# Fitting a helical minibinder to a TonB domain

A tyrosine sits in a loop just beyond a short helix on our target, with two leucines on one side and an aspartate on the other. Its ring offers a surface to pack against, and its hydroxyl can take a hydrogen bond. The target is a TonB C-terminal domain-containing protein from Rubrivirga sp. SAORIC476, and the sequence may cover just one domain.

Target: MQGLARLALTSLLVALAAGCDSQPSPDVVYSLDEVAMRPTPLIGWSTAALLYDYPEFASRAGIDGAVRVSVVVGPDGTSQDPRIESSPNELLSEHALATVRALVWEPGEVNGAAVRVRGDVCVRYELEGTGVEAVGSTVFGWCGS

Starting design: DEEVKELLDQASAKDRKEAREELKDELAEKLRQKAEIRKNGEPMEKYREVVAELQKLIKERLRIVLRRSRRRRRQ

This is the structural model for those sequences.
């Protein structure tokens, strides 16, 4: 009698623990549209733009445009597998890629759990003026934002 | 980050460049600290500490640069 009761209680406890297996799989990569909370740079988009500013040689050469960088933001706030999707110039690509690699993120969330999220970061390189008086600025954000 | 955004919105590209140049040594030191935290695998709270310090430095400098820029326009 005691053995049957222990087996029944053990089976019930295992079944209750099995209900926790509904957590998101660590292998799943979500899109920005599938998450309740999108990843954001820990320092913030505006601060990142000031910190990782326009490459000097690019601004003096009059090189501007937008770079699209695909990246996976891990649940630990890291940038994973950053790749250039489109770019007007190699110098801007190098800067955008280095910037995205250096970011630390508040991760994206599904049902309160941090998840892997793939998105495209748009880095816009804008110039005001021409020649030696040109002043560049950089604007960061999720593309389409 | 909202307060930094508000200050940046008031700042011209020239003002932002001025602030960055005046902060360049402090920014380089904080970026070095951030890289070291990552290299050592330290907890996220250490990143948050460095971020808070960076945001404070940036806000203080932007306020100074904006005040200076307004005075120059009056002269």
């Amino acid at each position: 009698m005691q053995g049957l009761a222990r087996l029944a209680l053990t089976s019930l406890l295992v079944a209750l623990a099995a209900g926790c297996d509904s957590q998101p799989s660590p292998d799943v990569v979500y899109s920005l549209d599938e998450v309740a909370m999108r990843p954001t740079p820990l320092i913030g988009w505006s601060t990142a733009a000031l910190l990782y500013d326009y490459p000097e040689f690019a601004s003096r050469a009059g090189i501007d445009g937008a770079v699209r960088v695909s990246v996976v933001v891990g649940p630990d706030g890291t940038s994973q597998d950053p790749r250039i999707e489109s770019s007007p110039n190699e110098l801007l690509s190098e800067h955008a890629l280095a910037t995205v690699r250096a970011l630390v993120w508040e991760p994206g969330e599904v049902n309160g759990a941090a998840v892997r999220v793939r998105g495209d970061v748009c880095v816009r390189y804008e110039l005001e003026g021409t020649g030696v008086e040109a002043v560049g600025s950089t604007v960061f954000g999720w593309c389409g934002s | 980050d909202e307060e930094v955004k508000e200050l940046l919105d008031q700042a011209s590209a020239k003002d932002r460049k001025e602030a960055r140049e005046e902060l360049k040594d402090e920014l380089a030191e904080k970026l070095r600290q951030k890289a070291e935290i990552r290299k050592n695998g330290e907890p996220m709270e250490k990143y948050r500490e460095v971020v808070a310090e960076l945001q404070k430095l940036i806000k203080e400098r932007l306020r100074i640069v904006l005040r200076r820029s307004r005075r120059r326009r009056r002269q």

This 75-residue minibinder met the target with three helices. A script chose replacements, and each candidate was built on the best design so far and compared with it. All structures and outcomes here were computed, and none was confirmed by experiment. Residues belong to the binder unless marked as the target's.

## Candidate 1

Lys14Arg/Arg20Met/Ile58His brought a large predicted loss. In helix 2, Lys14 had only grazed target Val135, while Arg20 had formed a salt bridge with target Asp53. Both Arg20 and helix 3's Ile58 had rested on target Leu50. The altered binder could not be placed reliably, so its contacts offer no explanation.

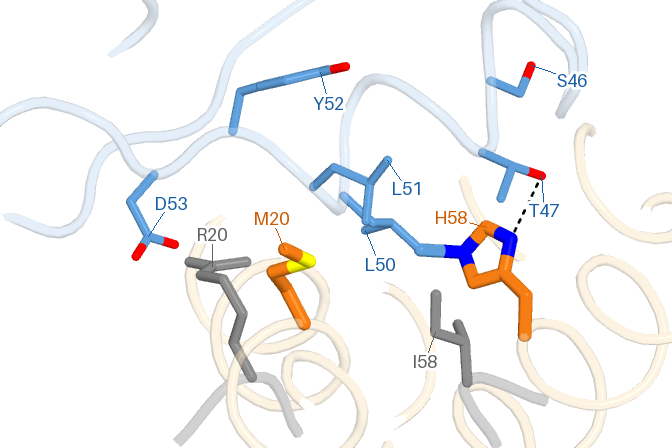
Arg20Met and Ile58His near target Leu50 and Asp53, with old side chains in gray, new ones in orange and target residues in blue. Dashes in these pictures mark polar contacts in a single prediction; the text goes by what most predictions agree on, which may be fewer bonds.

## Candidate 2

With Lys34Leu, computed binding went up, and the replacement was carried forward. The helix 2 lysine had hydrogen-bonded to target Tyr52 and the backbone of target Ala102, and leaned on target Val104. Leucine merely brushed target Ile43, but other contacts shifted: Arg38 reached target Val104, and Met44 and Tyr47 settled on target Leu42 as Arg48 left it. Burying a charge is costly, so removing the lysine may have let this largely nonpolar patch fit better.

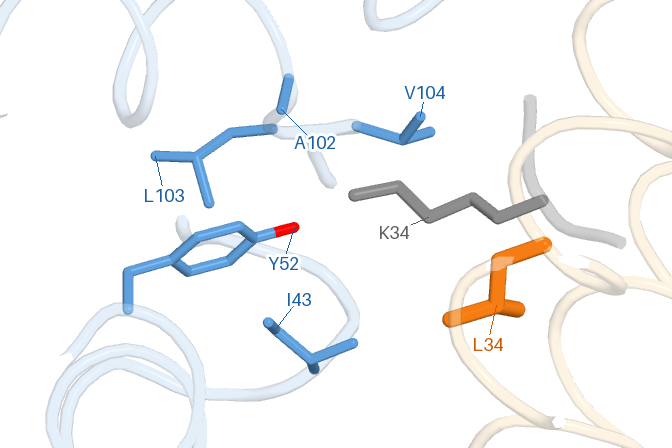
Lys34Leu among target Ile43, Tyr52, Ala102 and Val104.

## Candidate 3

Arg20Phe/Leu27Ile/Ile58Val was predicted to bind more weakly. All three positions kept their packing partners among target Leu50, Leu51 and Asp53. However, phenylalanine could not make Arg20's hydrogen bonds to the backbone of those leucines, and Met44 slipped off target Leu42. Either change could have contributed.

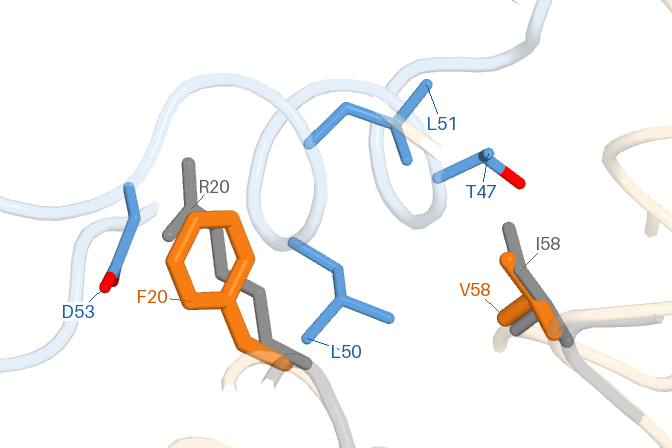
Arg20Phe and Ile58Val beside target Thr47, Leu50, Leu51 and Asp53.

## Candidate 4

Ala13Trp/Leu31Gln/Leu54Phe lowered computed binding. In helix 2, Trp13 lay against target Val135 as alanine had, and Gln31 made firmer contact with target Leu51. In helix 3, Phe54 kept target Leu51 and added target Ile43. These contacts do not account for the loss, but they show that touching more of the target need not help.

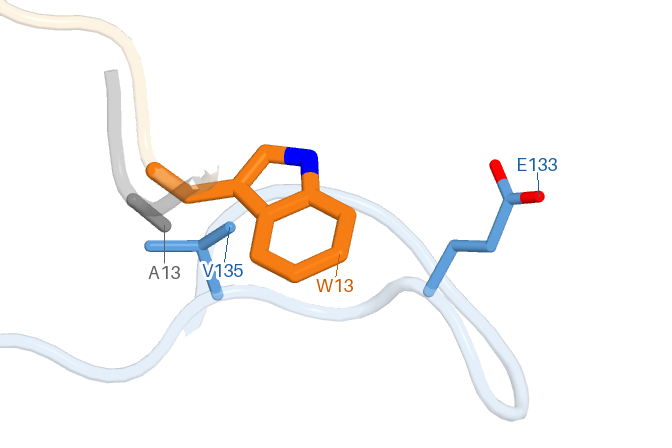
Ala13Trp near target Glu133 and Val135, with the old binder overlaid on the new pose.

## Candidate 5

For Lys14Gly/Lys17Arg/Leu34Ala, computed binding fell sharply. Positions 14 and 17 only skimmed target Val135 before and after, and Ala34 gave up leucine's light touch on target Ile43. So little changed at the interface that the cause may lie within helix 2, since glycine tends to destabilize helices.

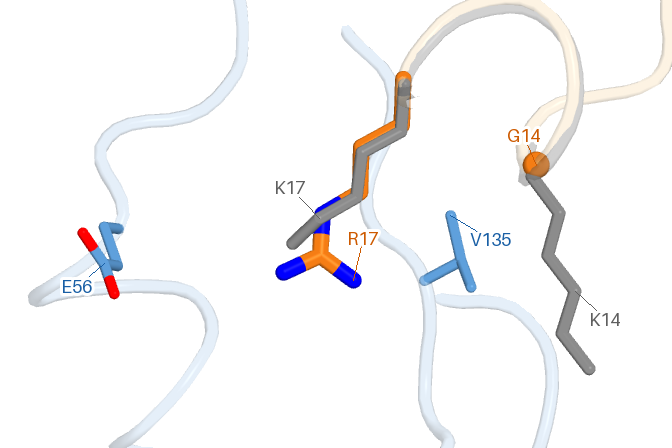
Lys17Arg and Lys14Gly with target Glu56 and Val135.

## Candidate 6

Val51Ile left computed binding about the same and was not kept. Valine had packed against target Ile43 from helix 3, and the slightly longer isoleucine also reached target Leu42. This spot seemed to accept either branched, nonpolar side chain.

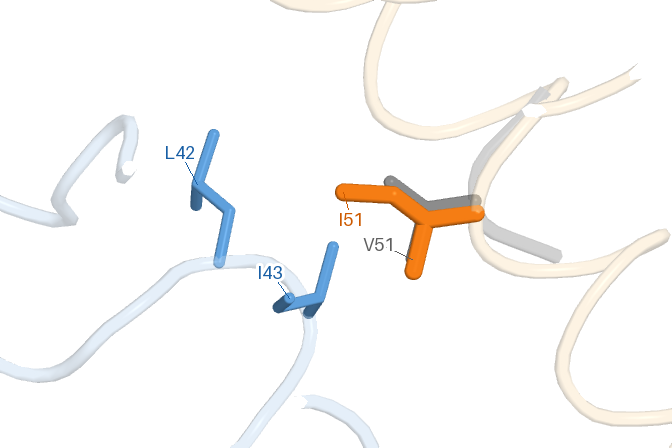
Val51Ile next to target Leu42 and Ile43.

## Candidate 7

Leu27Arg gave a predicted loss. From the middle of helix 2, arginine preserved leucine's contact with target Leu51 and added a hydrogen bond to its backbone. Meanwhile Arg20 lost its bond to the backbone of target Leu50. The new charge had no salt bridge, so it may have cost more than this exchange of bonds repaid.

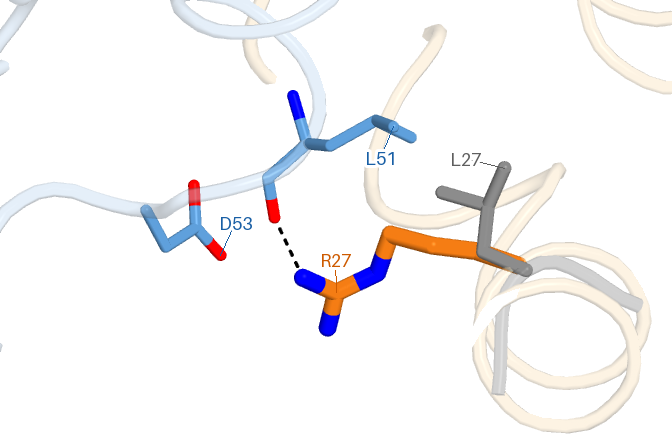
Leu27Arg with target Leu51 and Asp53.

## Candidate 8

Lys5Thr/Arg16Phe/Met44Tyr was predicted to bind far more weakly. Position 5, in helix 1, remained in faint contact with target Ser46. Phe16 packed against target Leu50, which arginine had only brushed. Tyr44 kept methionine's partners, target Leu42 and Val104, and bonded to the backbone of target Trp105. These apparent improvements leave the drop unexplained.

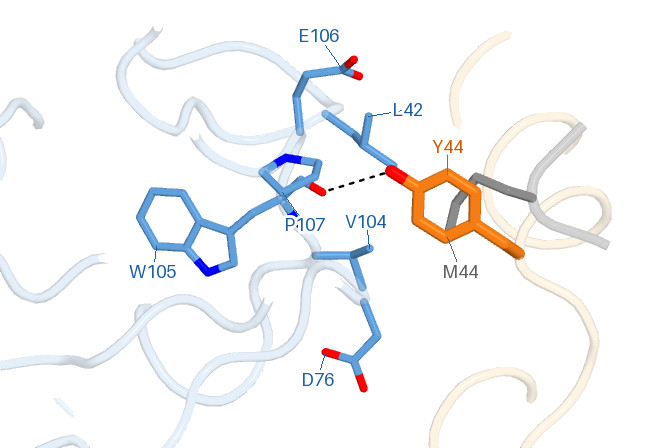
Met44Tyr among target Leu42, Val104, Trp105 and Glu106.

## Candidate 9

Leu27Arg/Leu31Lys/Leu54Phe produced a predicted gain and became the best design so far. This time Arg27 left target Leu51, formed a salt bridge with target Asp53 and bonded to the backbone of target Leu50. Lys31 lay along target Leu51 and Tyr52, which leucine had hardly reached, and Phe54 added target Thr47 to its contact with target Leu51. At the binder's N-terminus, Asp1 gained hydrogen bonds to the backbone of target Ser46 and Thr47.

Leu27Arg had been unfavorable alone, so its companions mattered. They may have helped arginine reach an opposite charge, though no single replacement can take the credit.

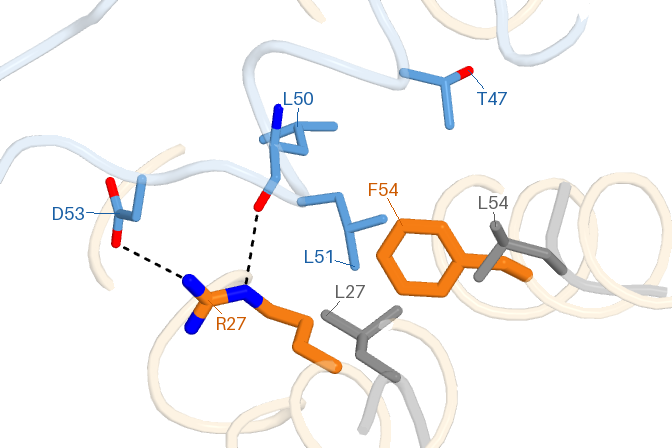
Leu27Arg and Leu54Phe around target Thr47, Leu50, Leu51 and Asp53.

## Candidate 10

With Lys31Leu/Leu34Met/Arg38Ile, computed binding went down. Leu31 kept lysine's partners and Met34 pressed more firmly on target Ile43, but Ile38 held only target Val104, where arginine had also covered target Ala102. Asp1 lost backbone bonds to target Trp45 and Ser46, hinting that these helix 2 changes had shifted the wider fit.

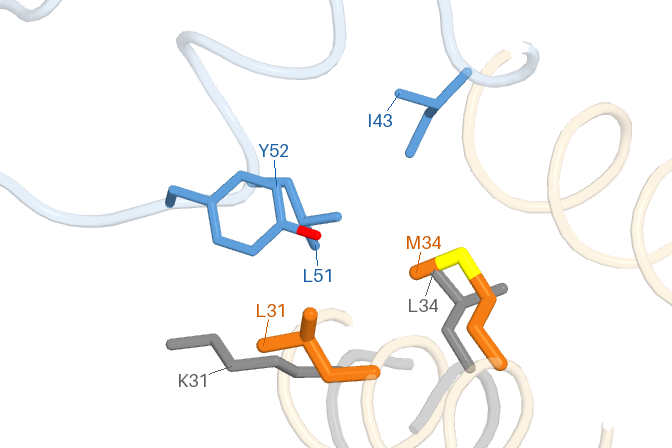
Lys31Leu and Leu34Met beside target Ile43, Leu51 and Tyr52.

## Candidate 11

Ala13Lys/Arg27Phe/Gln55Ile led to a steep predicted loss. Lys13 added target Ser137 to alanine's contacts. Phe27 packed against target Leu50 and Leu51 but gave up arginine's salt bridge and backbone bond. In helix 3, Ile55 could not reproduce glutamine's hydrogen bonds to target Thr47 and the backbone of target Ile43, and Asp1 loosened too. Removing several polar anchors at once probably outweighed the added packing.

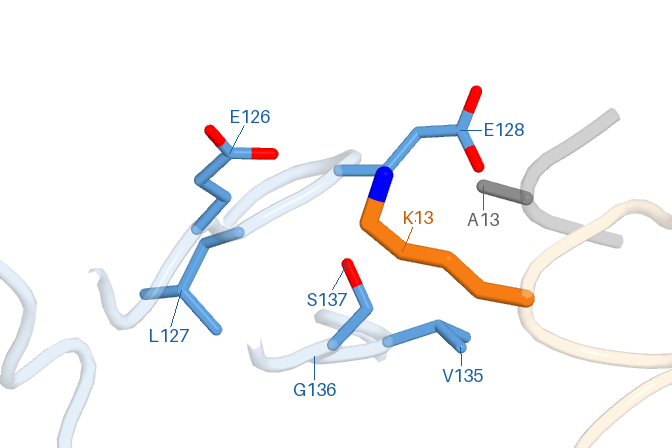
Ala13Lys near target Glu128, Val135 and Ser137.

## Candidate 12

Ala35Glu/Phe54Leu was predicted to bind more tightly, and both replacements were carried forward. Ala35, in helix 2, had made no stable contact, and glutamate only brushed target Tyr52 and Ala102. Position 54 returned to leucine while keeping target Thr47 and Leu51, and nearby Val51 gained target Leu42. The smaller side chain may have let helix 3 settle better, but the two effects cannot be separated.

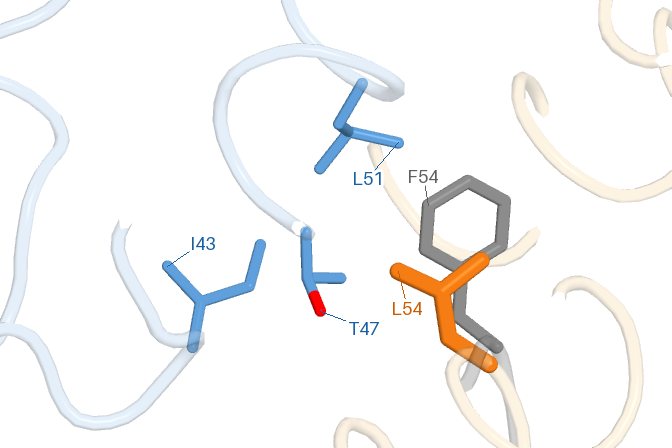
Phe54Leu with target Ile43, Thr47 and Leu51.

## Candidate 13

Gln55Val sent computed binding down. Valine is shorter and lacks glutamine's amide, so the hydrogen bonds to target Ile43 and Thr47 gave way to a faint contact with that threonine. Asp1 also lost bonds to target Trp45 and Ser46. As a lone replacement, this one ties the loss to position 55 and suggests that glutamine helped align the binder on the target helix.

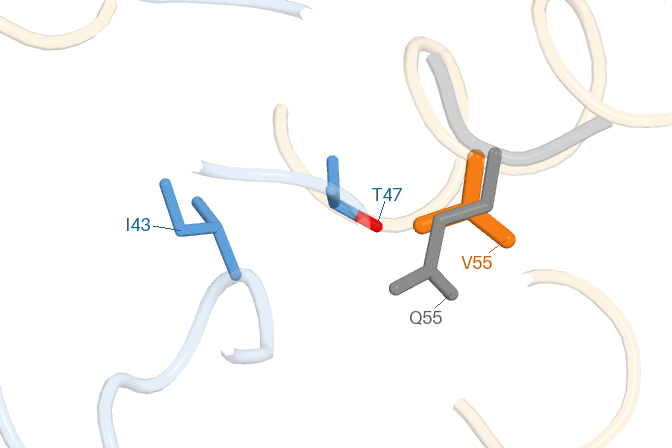
Gln55Val beside target Ile43 and Thr47.

## Candidate 14

Arg27Ser/Arg38Gln came out as a predicted loss. Gln38 preserved arginine's packing and added a bond to the backbone of target Arg101. Ser27, however, only grazed target Leu51, with no salt bridge to target Asp53 or bond to target Leu50. That missing reach, along with lost backbone bonds at Asp1, is a plausible cause.

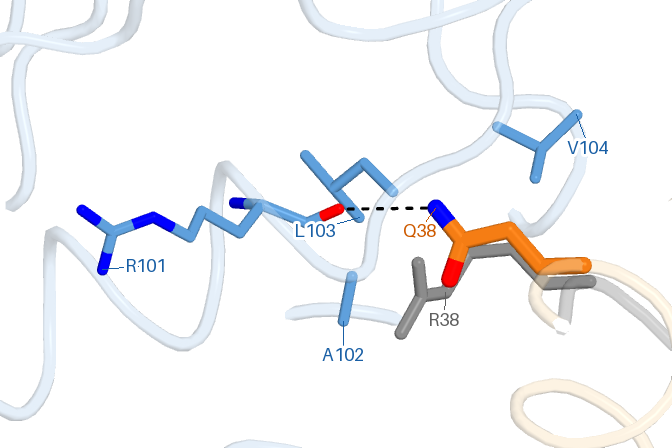
Arg38Gln alongside target Arg101, Ala102, Leu103 and Val104.

## Candidate 15

After Arg48His/Ile58Lys, computed binding dropped a long way. Arg48 had rested on target Leu42 and formed a salt bridge with target Glu106, whereas histidine retained only a slight touch on the leucine. Lys58 still met target Leu50 but brought a charge to a greasy contact. Either helix 3 change could have hurt, and Asp1 again lost part of its hold.

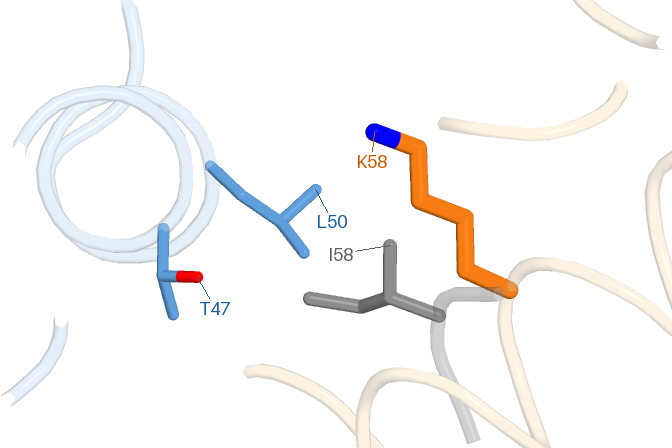
Ile58Lys near target Thr47 and Leu50.

## Candidate 16

Asp1Tyr/Lys17Met/Glu35Trp was predicted to bind much more weakly. Met17 stayed on target Val135, and Trp35 lost glutamate's faint contacts. The biggest change was at Asp1, which had bonded to the backbone of target Trp45, Ser46 and Thr47 and to that threonine's side chain. Tyrosine merely skimmed target Leu42. Aspartate suits the exposed backbone NH groups at the start of a helix, so losing such a cap is a likely explanation, although it was not tested alone.

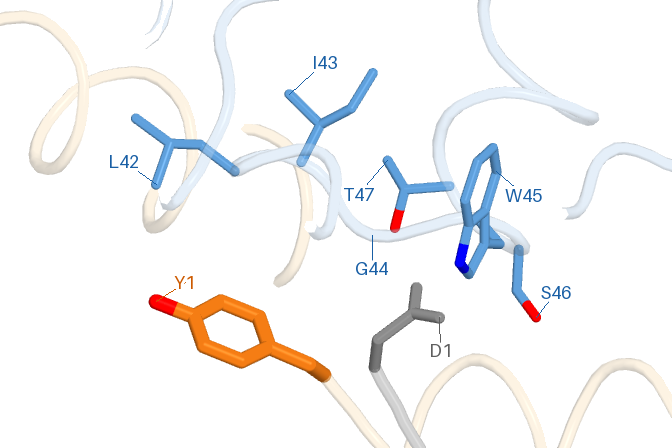
Asp1Tyr by the target stretch from Leu42 to Thr47.

## Candidate 17

Lys17Ile/Arg20Glu made little difference to computed binding and was not adopted. Ile17 kept target Val135. Glu20 stayed against target Leu50, though it lost arginine's bond to the backbone of target Gly136 and sat near the like charge of target Asp53. New packing by Arg16 on target Leu50 and Ser137 may have compensated.

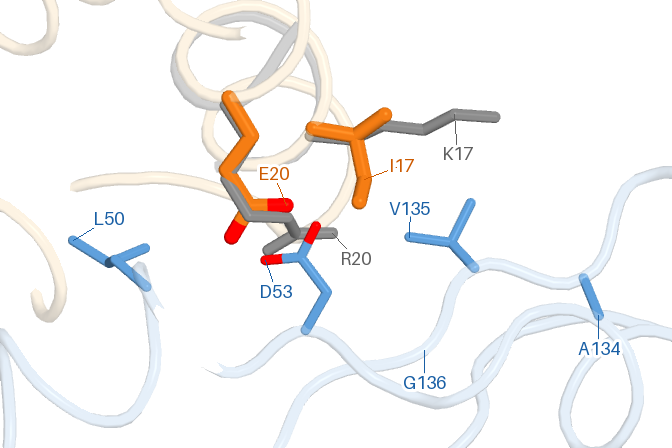
Arg20Glu and Lys17Ile with target Leu50, Asp53, Val135 and Gly136.

## Candidate 18

With Arg16Val/Ile58Val, computed binding held roughly steady, and the best design so far stayed in place. Val16 traded a hydrogen bond to target Ser137 for a light touch on target Leu50, while Val58 packed against that leucine as isoleucine had. The bond appeared dispensable, and a smaller nonpolar residue seemed sufficient at position 58 in this setting.

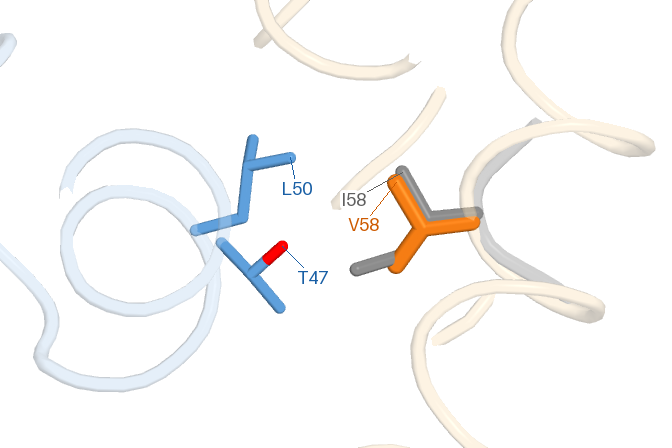
Ile58Val next to target Thr47 and Leu50.

## The resulting design

The overall best was candidate 12, which carried Leu27Arg/Leu31Lys/Lys34Leu/Ala35Glu and was predicted to bind far more tightly than the start, with a confidently modelled interface.

Final design: DEEVKELLDQASAKDRKEAREELKDERAEKKRQLEEIRKNGEPMEKYREVVAELQKLIKERLRIVLRRSRRRRRQ

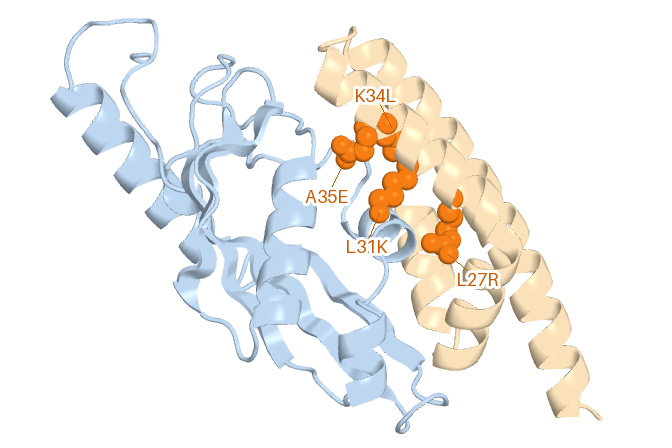
The whole final complex, with the target in pale blue, the binder in pale orange and side chains that differ from the start as orange spheres.

## What this target wants from a binder

The predictions favor a nonpolar face over target Leu42, Ile43, Leu50, Leu51 and Val104. Met44, Tyr47, Val51, Leu54 and Ile58 supplied much of it, helped by the long side chains of Lys31 and Arg38. Conservative swaps looked tolerable at positions 51 and 58, and position 34 did better with leucine than with lysine.

Around that face, they favor well-placed polar anchors: aspartate at position 1 for the start of the target helix, glutamine at 55 for target Ile43 and Thr47, and arginines at 27 and 48 for target Asp53 and Glu106. Only the glutamine's value was isolated, and Arg27 was part of a predicted gain only when it reached its salt bridge.

The predictions argue against trading those anchors for greasy or shorter side chains, and against adding aromatic bulk just to gain contact. Glycine within helix 2 and polar residues at position 58 also look best avoided, though each was tried only alongside other replacements.